Scientist: The target is chorismate mutase: MFVRAVRGATTVENNDALEIIDETRNLLEEMIKKNEIKQDDVASVVFTVTKELNAAFPAVAARQIGWTDVALMCMSEIDVPGSLEKCIRVLIHINTEKKNSEIQNVYLKGAKILRPDLAAES

The starting design is a 64-residue minibinder: GGEKELYEETVEESELSKEVKARIEKARAEAKDNYVRVKFEEDGIRSVLWYRIDEKKYVLLYAK

Predicted starting complex, target first:
């Protein structure tokens, strides 16, 4: 059993509570599916949002999928000029038998530009 | 804040409008994942309906 981390990111169109929670939930579901994550194996989840996204805590999405006993933290992302706007990022720490090479990070919508491998190949 | 006005409910298919059911059926036919999402607005309320195909379970997210 190892401690691994799964990274995910997505974007929203508006600073809107429903949209933020819905898109965060969609991102979590994709991260869970691609990495076969089980709730009891999740140690913690960190969420960041870009500064203009303050209509809701994205961690609400994790509670909605039943992760009510998981350590969750929401933070503001560092405001670097020119960086991707309207972005929600997620970092999940899991206990798993998977190796780092088997972890599948997830980048949705406008956050696809954050993929190191695909940004070079696109 | 805004998170206190956000609701999540399990719903039955019989609670869905004919229009929403038709959109779910179309999304299911095209789905490559085990879930689909349909965004809609009825009676001024914006909603997102989640359907987990293998569980046949509907979850409604909405704000008011």

Where do they meet?

Colleague: The binder's strands lie against a mostly helical site. The target offers hydrophobic Leu18 and Ile21, an acidic stretch of Asp22, Glu23, Glu29 and Glu30, and nearby Arg25, Asn26, Lys33 and Gln64. All structures and outcomes here are computed predictions, unconfirmed by experiment.

Scientist: Binder Trp50, on strand 3, hydrogen-bonds to target Asp22 and rests against Arg25, Asn26 and Glu29. Does Trp50 to Arg make a weaker or stronger partner?

Colleague: Weaker, by prediction, so the starting design remains our template. No reliable pose emerges, but losing the broad ring probably costs packing.

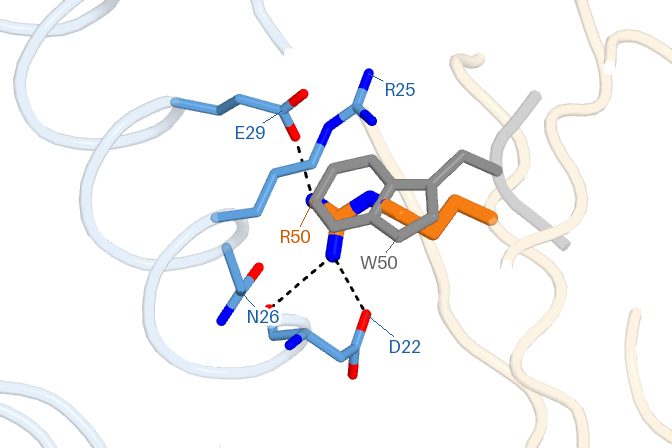
Trp50 to Arg, with the old side chain gray, the new one orange, and target Asp22, Arg25, Asn26 and Glu29 blue. The close-ups each come from a single predicted structure, whose polar contacts are dashed; the text follows the consensus of the predictions, so the two can differ.

Scientist: Binder Tyr35, on strand 2, hydrogen-bonds to target Asn26 and Glu30 and touches Glu29. Does Tyr35 to Trp diminish binding?

Colleague: No, predicted binding is enhanced, and this becomes the template. Tryptophan keeps the Asn26 bond and lies across Glu29, Glu30 and Lys33. The wider coverage seems to outweigh the lost Glu30 bond.

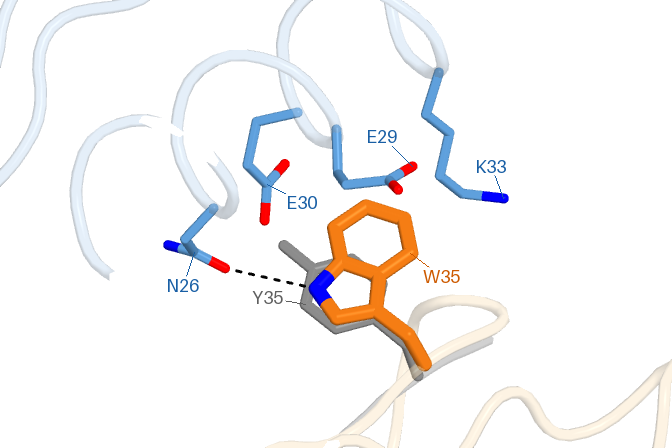
Tyr35 to Trp beside target Asn26, Glu29, Glu30 and Lys33.

Scientist: Binder Glu8, on strand 1, forms a salt bridge with target Arg25 and touches Gln64. Would you say Glu8 to Ser binds more poorly than the template?

Colleague: Yes, that is the prediction. Serine keeps the Gln64 contact but is apparently too short to reach Arg25, and nothing makes up the loss.

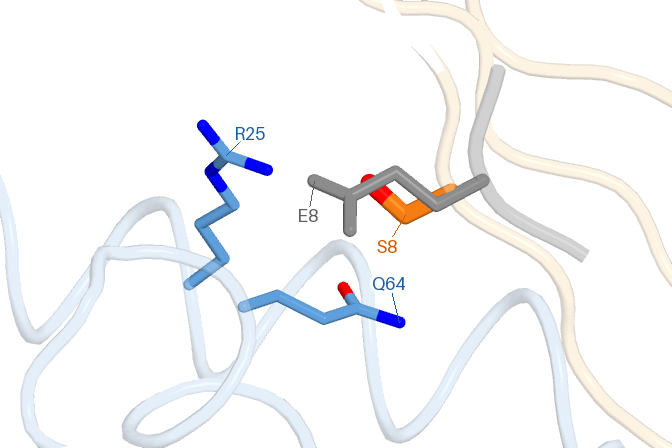
Glu8 to Ser beside target Arg25 and Gln64.

Scientist: With Trp35 in the template, binder Trp50 still meets target Asp22, Arg25, Asn26 and Glu29. Any binding benefit from Trp50 to Arg here?

Colleague: None. It is a large predicted liability, with no dependable pose. The binder's other interface tryptophan apparently cannot stand in for this one.

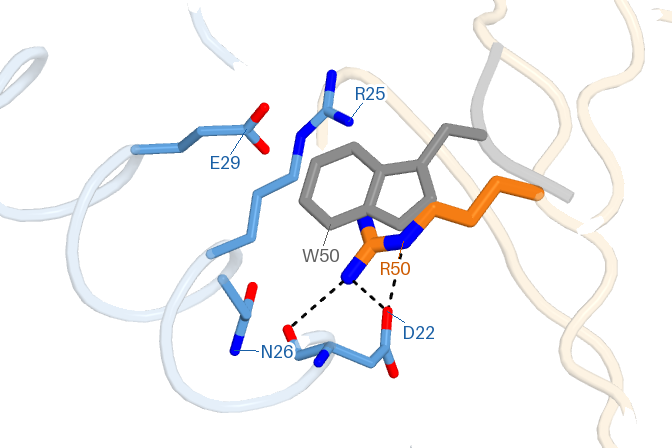
Trp50 to Arg beside target Asp22, Arg25, Asn26 and Glu29.

Scientist: Binder Trp35 bonds to target Asn26 and covers Glu29, Glu30 and Lys33. How would you characterise Trp35 to Lys?

Colleague: Greatly impaired binding is predicted, and the binder's placement is uncertain. Lysine might seem suited to two glutamates, but its flexible chain probably cannot replace a flat packing surface.

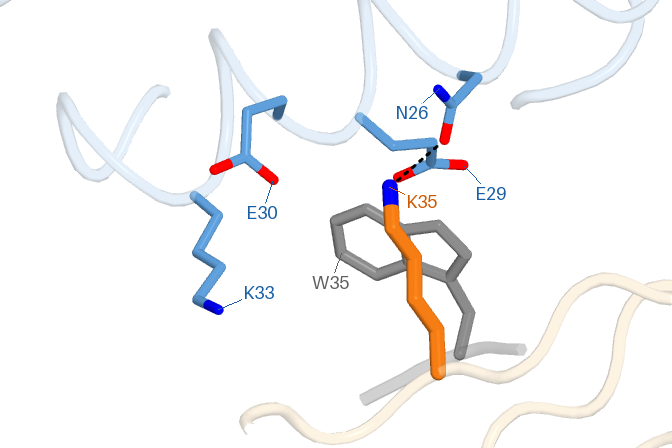
Trp35 to Lys beside target Asn26, Glu29, Glu30 and Lys33.

Scientist: Binder Arg52, on strand 3, forms a salt bridge with target Glu29. Is the Arg52 to Thr design a weaker or stronger partner?

Colleague: Much weaker, the prediction suggests. There is no trustworthy pose to inspect, though threonine is presumably too short to engage Glu29.

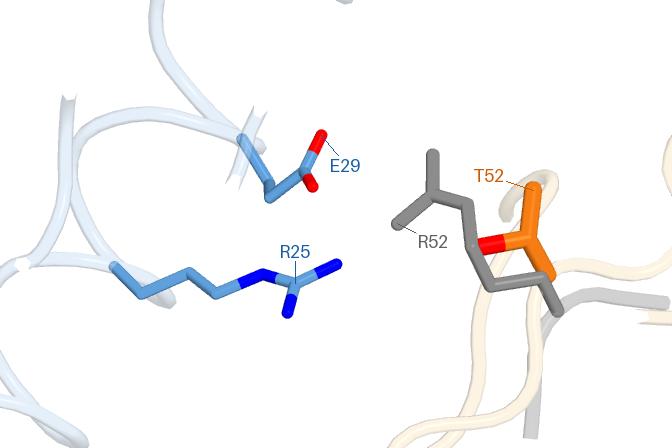
Arg52 to Thr beside target Arg25 and Glu29.

Scientist: Back to binder Glu8, which pairs with target Arg25 and touches Gln64. Is binding diminished by Glu8 to Asn?

Colleague: No, predicted binding is about the same, and the template stays. Like serine, asparagine keeps only Gln64, but here binder Leu61 gains contact with target Leu18 and Ile21, which may offset the missing salt bridge.

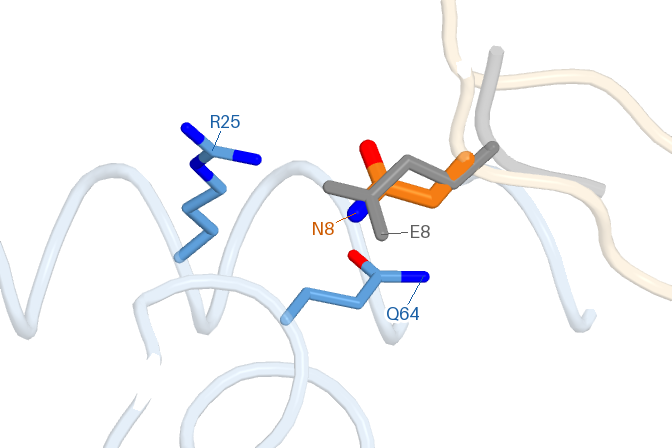
Glu8 to Asn beside target Arg25 and Gln64.

Scientist: Binder Trp50 bonds to target Asp22 and covers Arg25, Asn26 and Glu29. Is it true that Trp50 to Lys binds more poorly than the template?

Colleague: Yes, far more poorly in the prediction, with no convincing pose. Like arginine, lysine removes the ring and would put a positive charge near target Arg25. Either could hurt.

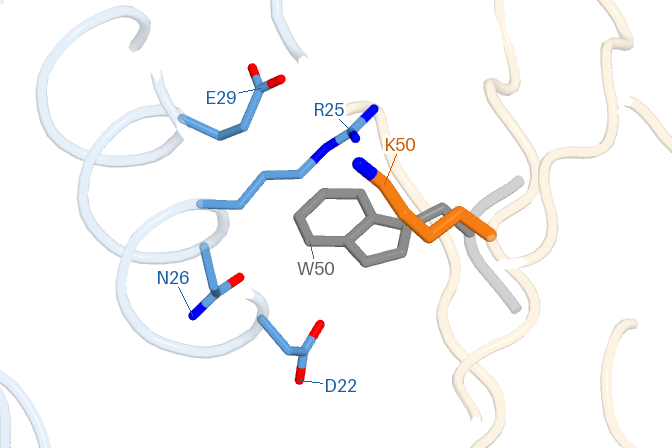
Trp50 to Lys, laid onto the earlier design's pose, with target Asp22, Arg25, Asn26 and Glu29.

Scientist: Binder Arg28, in the helix, makes no lasting contact with the target. Any benefit from Arg28 to Val?

Colleague: Yes, a predicted benefit, and this design becomes the template. Valine makes no lasting contact either, but binder Lys32 gains a backbone hydrogen bond to target Lys33. The mutation may shift the neighbouring loop, though the contacts don't establish that.

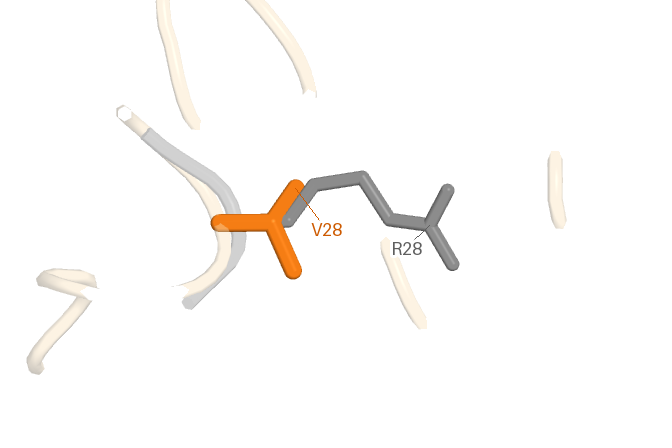
Arg28 to Val, with no target residue close enough to draw.

Scientist: Binder Arg37, on strand 2, lies against target Asp22 and Asn26 and forms salt bridges with Asp22 and Glu23. Characterise the outcome of Arg37 to Gly.

Colleague: Severely impaired binding, as modelled, without a settled pose. Glycine has no side chain to make those contacts, and its flexibility may also loosen the strand.

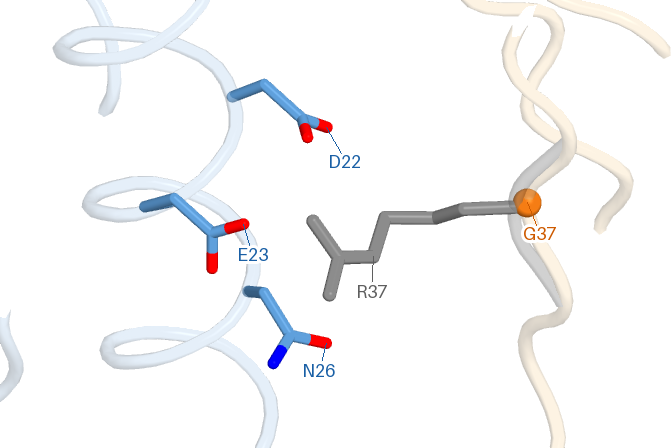
Arg37 to Gly, laid onto the earlier design's pose, with target Asp22, Glu23 and Asn26.

Scientist: Binder Arg52 still pairs with target Glu29. Does Arg52 to Tyr give a weaker or stronger partner?

Colleague: Much stronger, by prediction, and it is the new template. Tyrosine hydrogen-bonds to both Arg25 and Glu29 and leans on Glu29. Meanwhile, binder Leu6 trades target Leu18 for Ala17 and Val60. Taken with threonine, this suggests that reach and packing matter more here than positive charge.

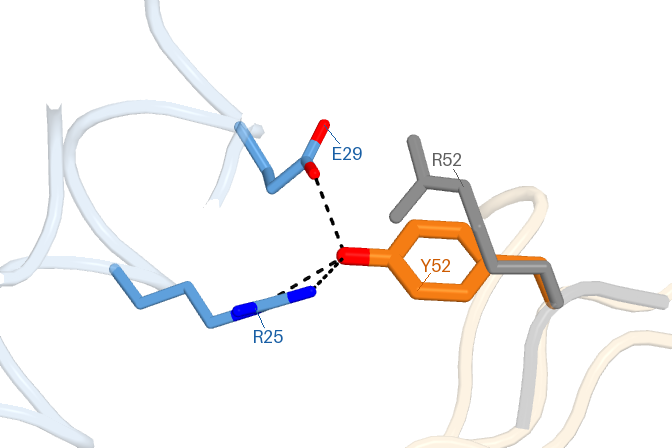
Arg52 to Tyr beside target Arg25 and Glu29.

Scientist: Binder Val48, on strand 3, sits against target Leu18 and Asp22. Does Val48 to Arg diminish binding?

Colleague: Yes, predicted binding is diminished, although arginine keeps both contacts and adds a salt bridge to Asp22. Binder Arg37 loses its packing against target Asp22, and binder Leu6 exchanges target Val60 for Leu18. The two arginines may crowd each other, so an extra salt bridge need not be a net gain.

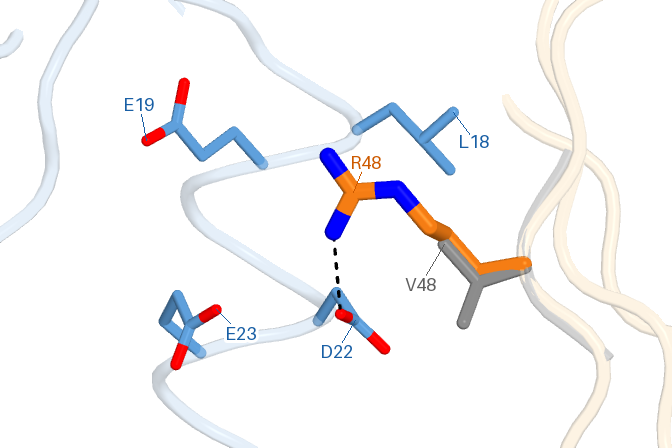
Val48 to Arg beside target Leu18, Glu19, Asp22 and Glu23.

Scientist: Binder Arg37 bridges target Asp22 and Glu23 and touches Asn26. In your opinion, does Arg37 to Lys bind more poorly than the template?

Colleague: Yes, it is expected to. Lysine holds Asp22 and hydrogen-bonds to Asn26, but loses Glu23. The salt bridge from binder Glu8 to target Arg25 also goes, as does the bond from binder Trp35 to target Asn26. Arginine's broad, forked tip seems better at spanning both acids.

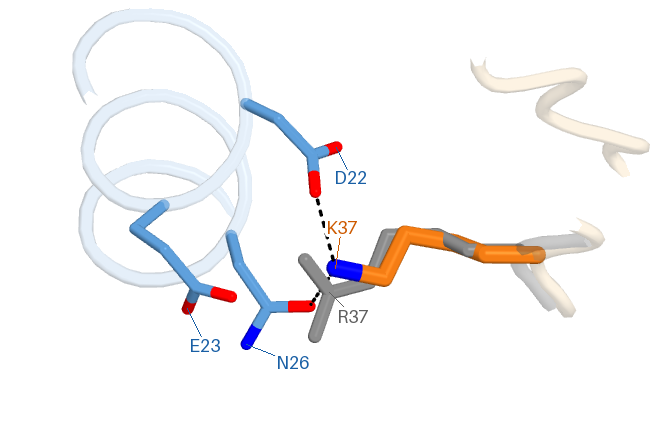
Arg37 to Lys beside target Asp22, Glu23 and Asn26.

Scientist: For that same binder arginine, paired with target Asp22 and Glu23, any benefit from Arg37 to Leu?

Colleague: None. It is a major computed liability, and no pose is reliable. Leucine cannot form salt bridges, so it probably leaves those acids poorly partnered.

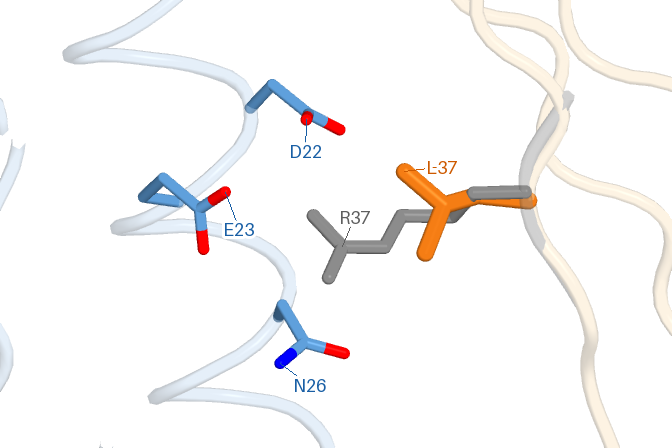
Arg37 to Leu, laid onto the earlier design's pose, with target Asp22, Glu23 and Asn26.

Scientist: Binder Leu6, on strand 1, nestles against target Ala17, Ile21 and Val60. How would you characterise Leu6 to Ile?

Colleague: Essentially unchanged predicted binding, so leucine stays. Isoleucine touches target Ala17, Leu18 and Ile21 and makes a backbone hydrogen bond to Gln64. This hydrophobic patch seems to accept either shape.

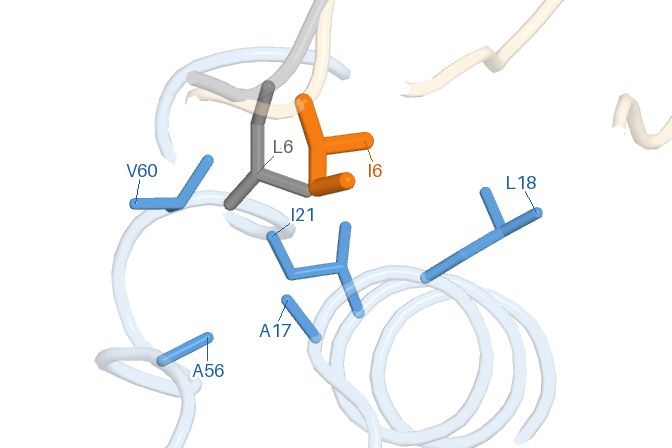
Leu6 to Ile beside target Ala17, Leu18, Ile21, Ala56 and Val60.

Scientist: Binder Glu8 still pairs with target Arg25 and touches Gln64. Is the Glu8 to Gln design weaker or stronger?

Colleague: Apparently neither, going by the prediction, so glutamate stays. Glutamine hydrogen-bonds to Arg25 and the backbone of Gln64, still resting against the latter, while binder Leu61 loses a contact with target Asp22. Neutral hydrogen bonds seem able to replace the salt bridge.

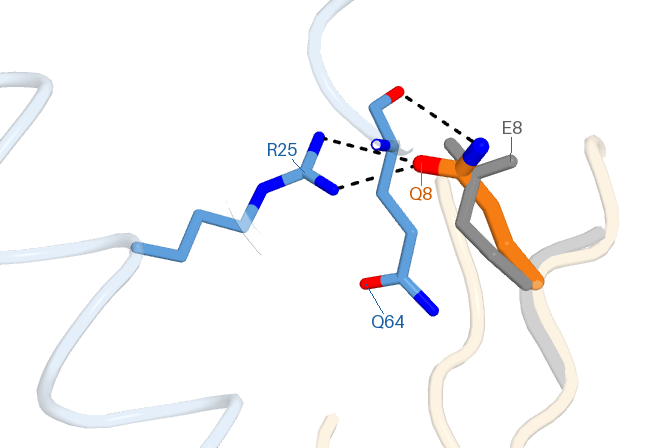
Glu8 to Gln beside target Arg25 and Gln64.

Scientist: Binder Trp35 bonds to target Asn26 and spans Glu29, Glu30 and Lys33. Is binding diminished by Trp35 to Leu?

Colleague: Yes, predicted binding falls sharply. Leucine touches only Glu29, and binder Leu6 loses target Val60. Hydrophobicity alone seems insufficient without the ring's breadth and hydrogen bond donor.

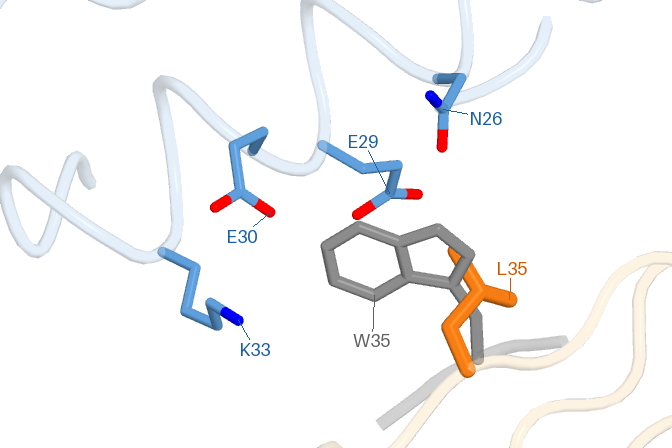
Trp35 to Leu beside target Asn26, Glu29, Glu30 and Lys33.

Scientist: Which design is best overall?

Colleague: The one carrying Tyr35 to Trp, Arg28 to Val and Arg52 to Tyr. It is predicted to bind far better than the start, with a confidently modelled interface. Its sequence is: GGEKELYEETVEESELSKEVKARIEKAVAEAKDNWVRVKFEEDGIRSVLWYYIDEKKYVLLYAK

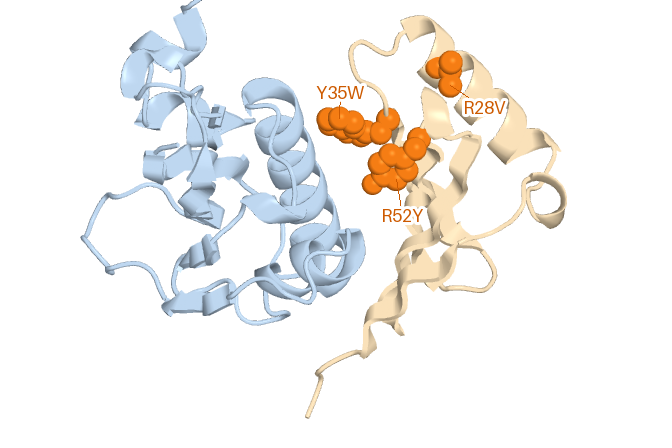
The final complex, with the target pale blue, the binder pale orange and side chains that differ from the start as orange spheres.

Scientist: So what does this target want from a binder?

Colleague: The predictions favor aromatic side chains that both pack and hydrogen-bond along the target helix from Asp22 to Lys33, namely binder Trp35, Trp50 and Tyr52. They also favor arginine at binder position 37, spanning target Asp22 and Glu23, where even lysine falls short.

Around that core of the binder, they prefer valine to arginine at 48 and, away from the interface, at 28. Position 6 takes leucine or isoleucine, while position 8 takes glutamate, glutamine or asparagine but fares worse with serine.

They argue against lysine or leucine at 35, glycine or leucine at 37, arginine or lysine at 50, and threonine at 52. Although the site is acidic, every mutation that adds a positive charge lowers predicted binding, so keep the broad rings and the well-placed arginine.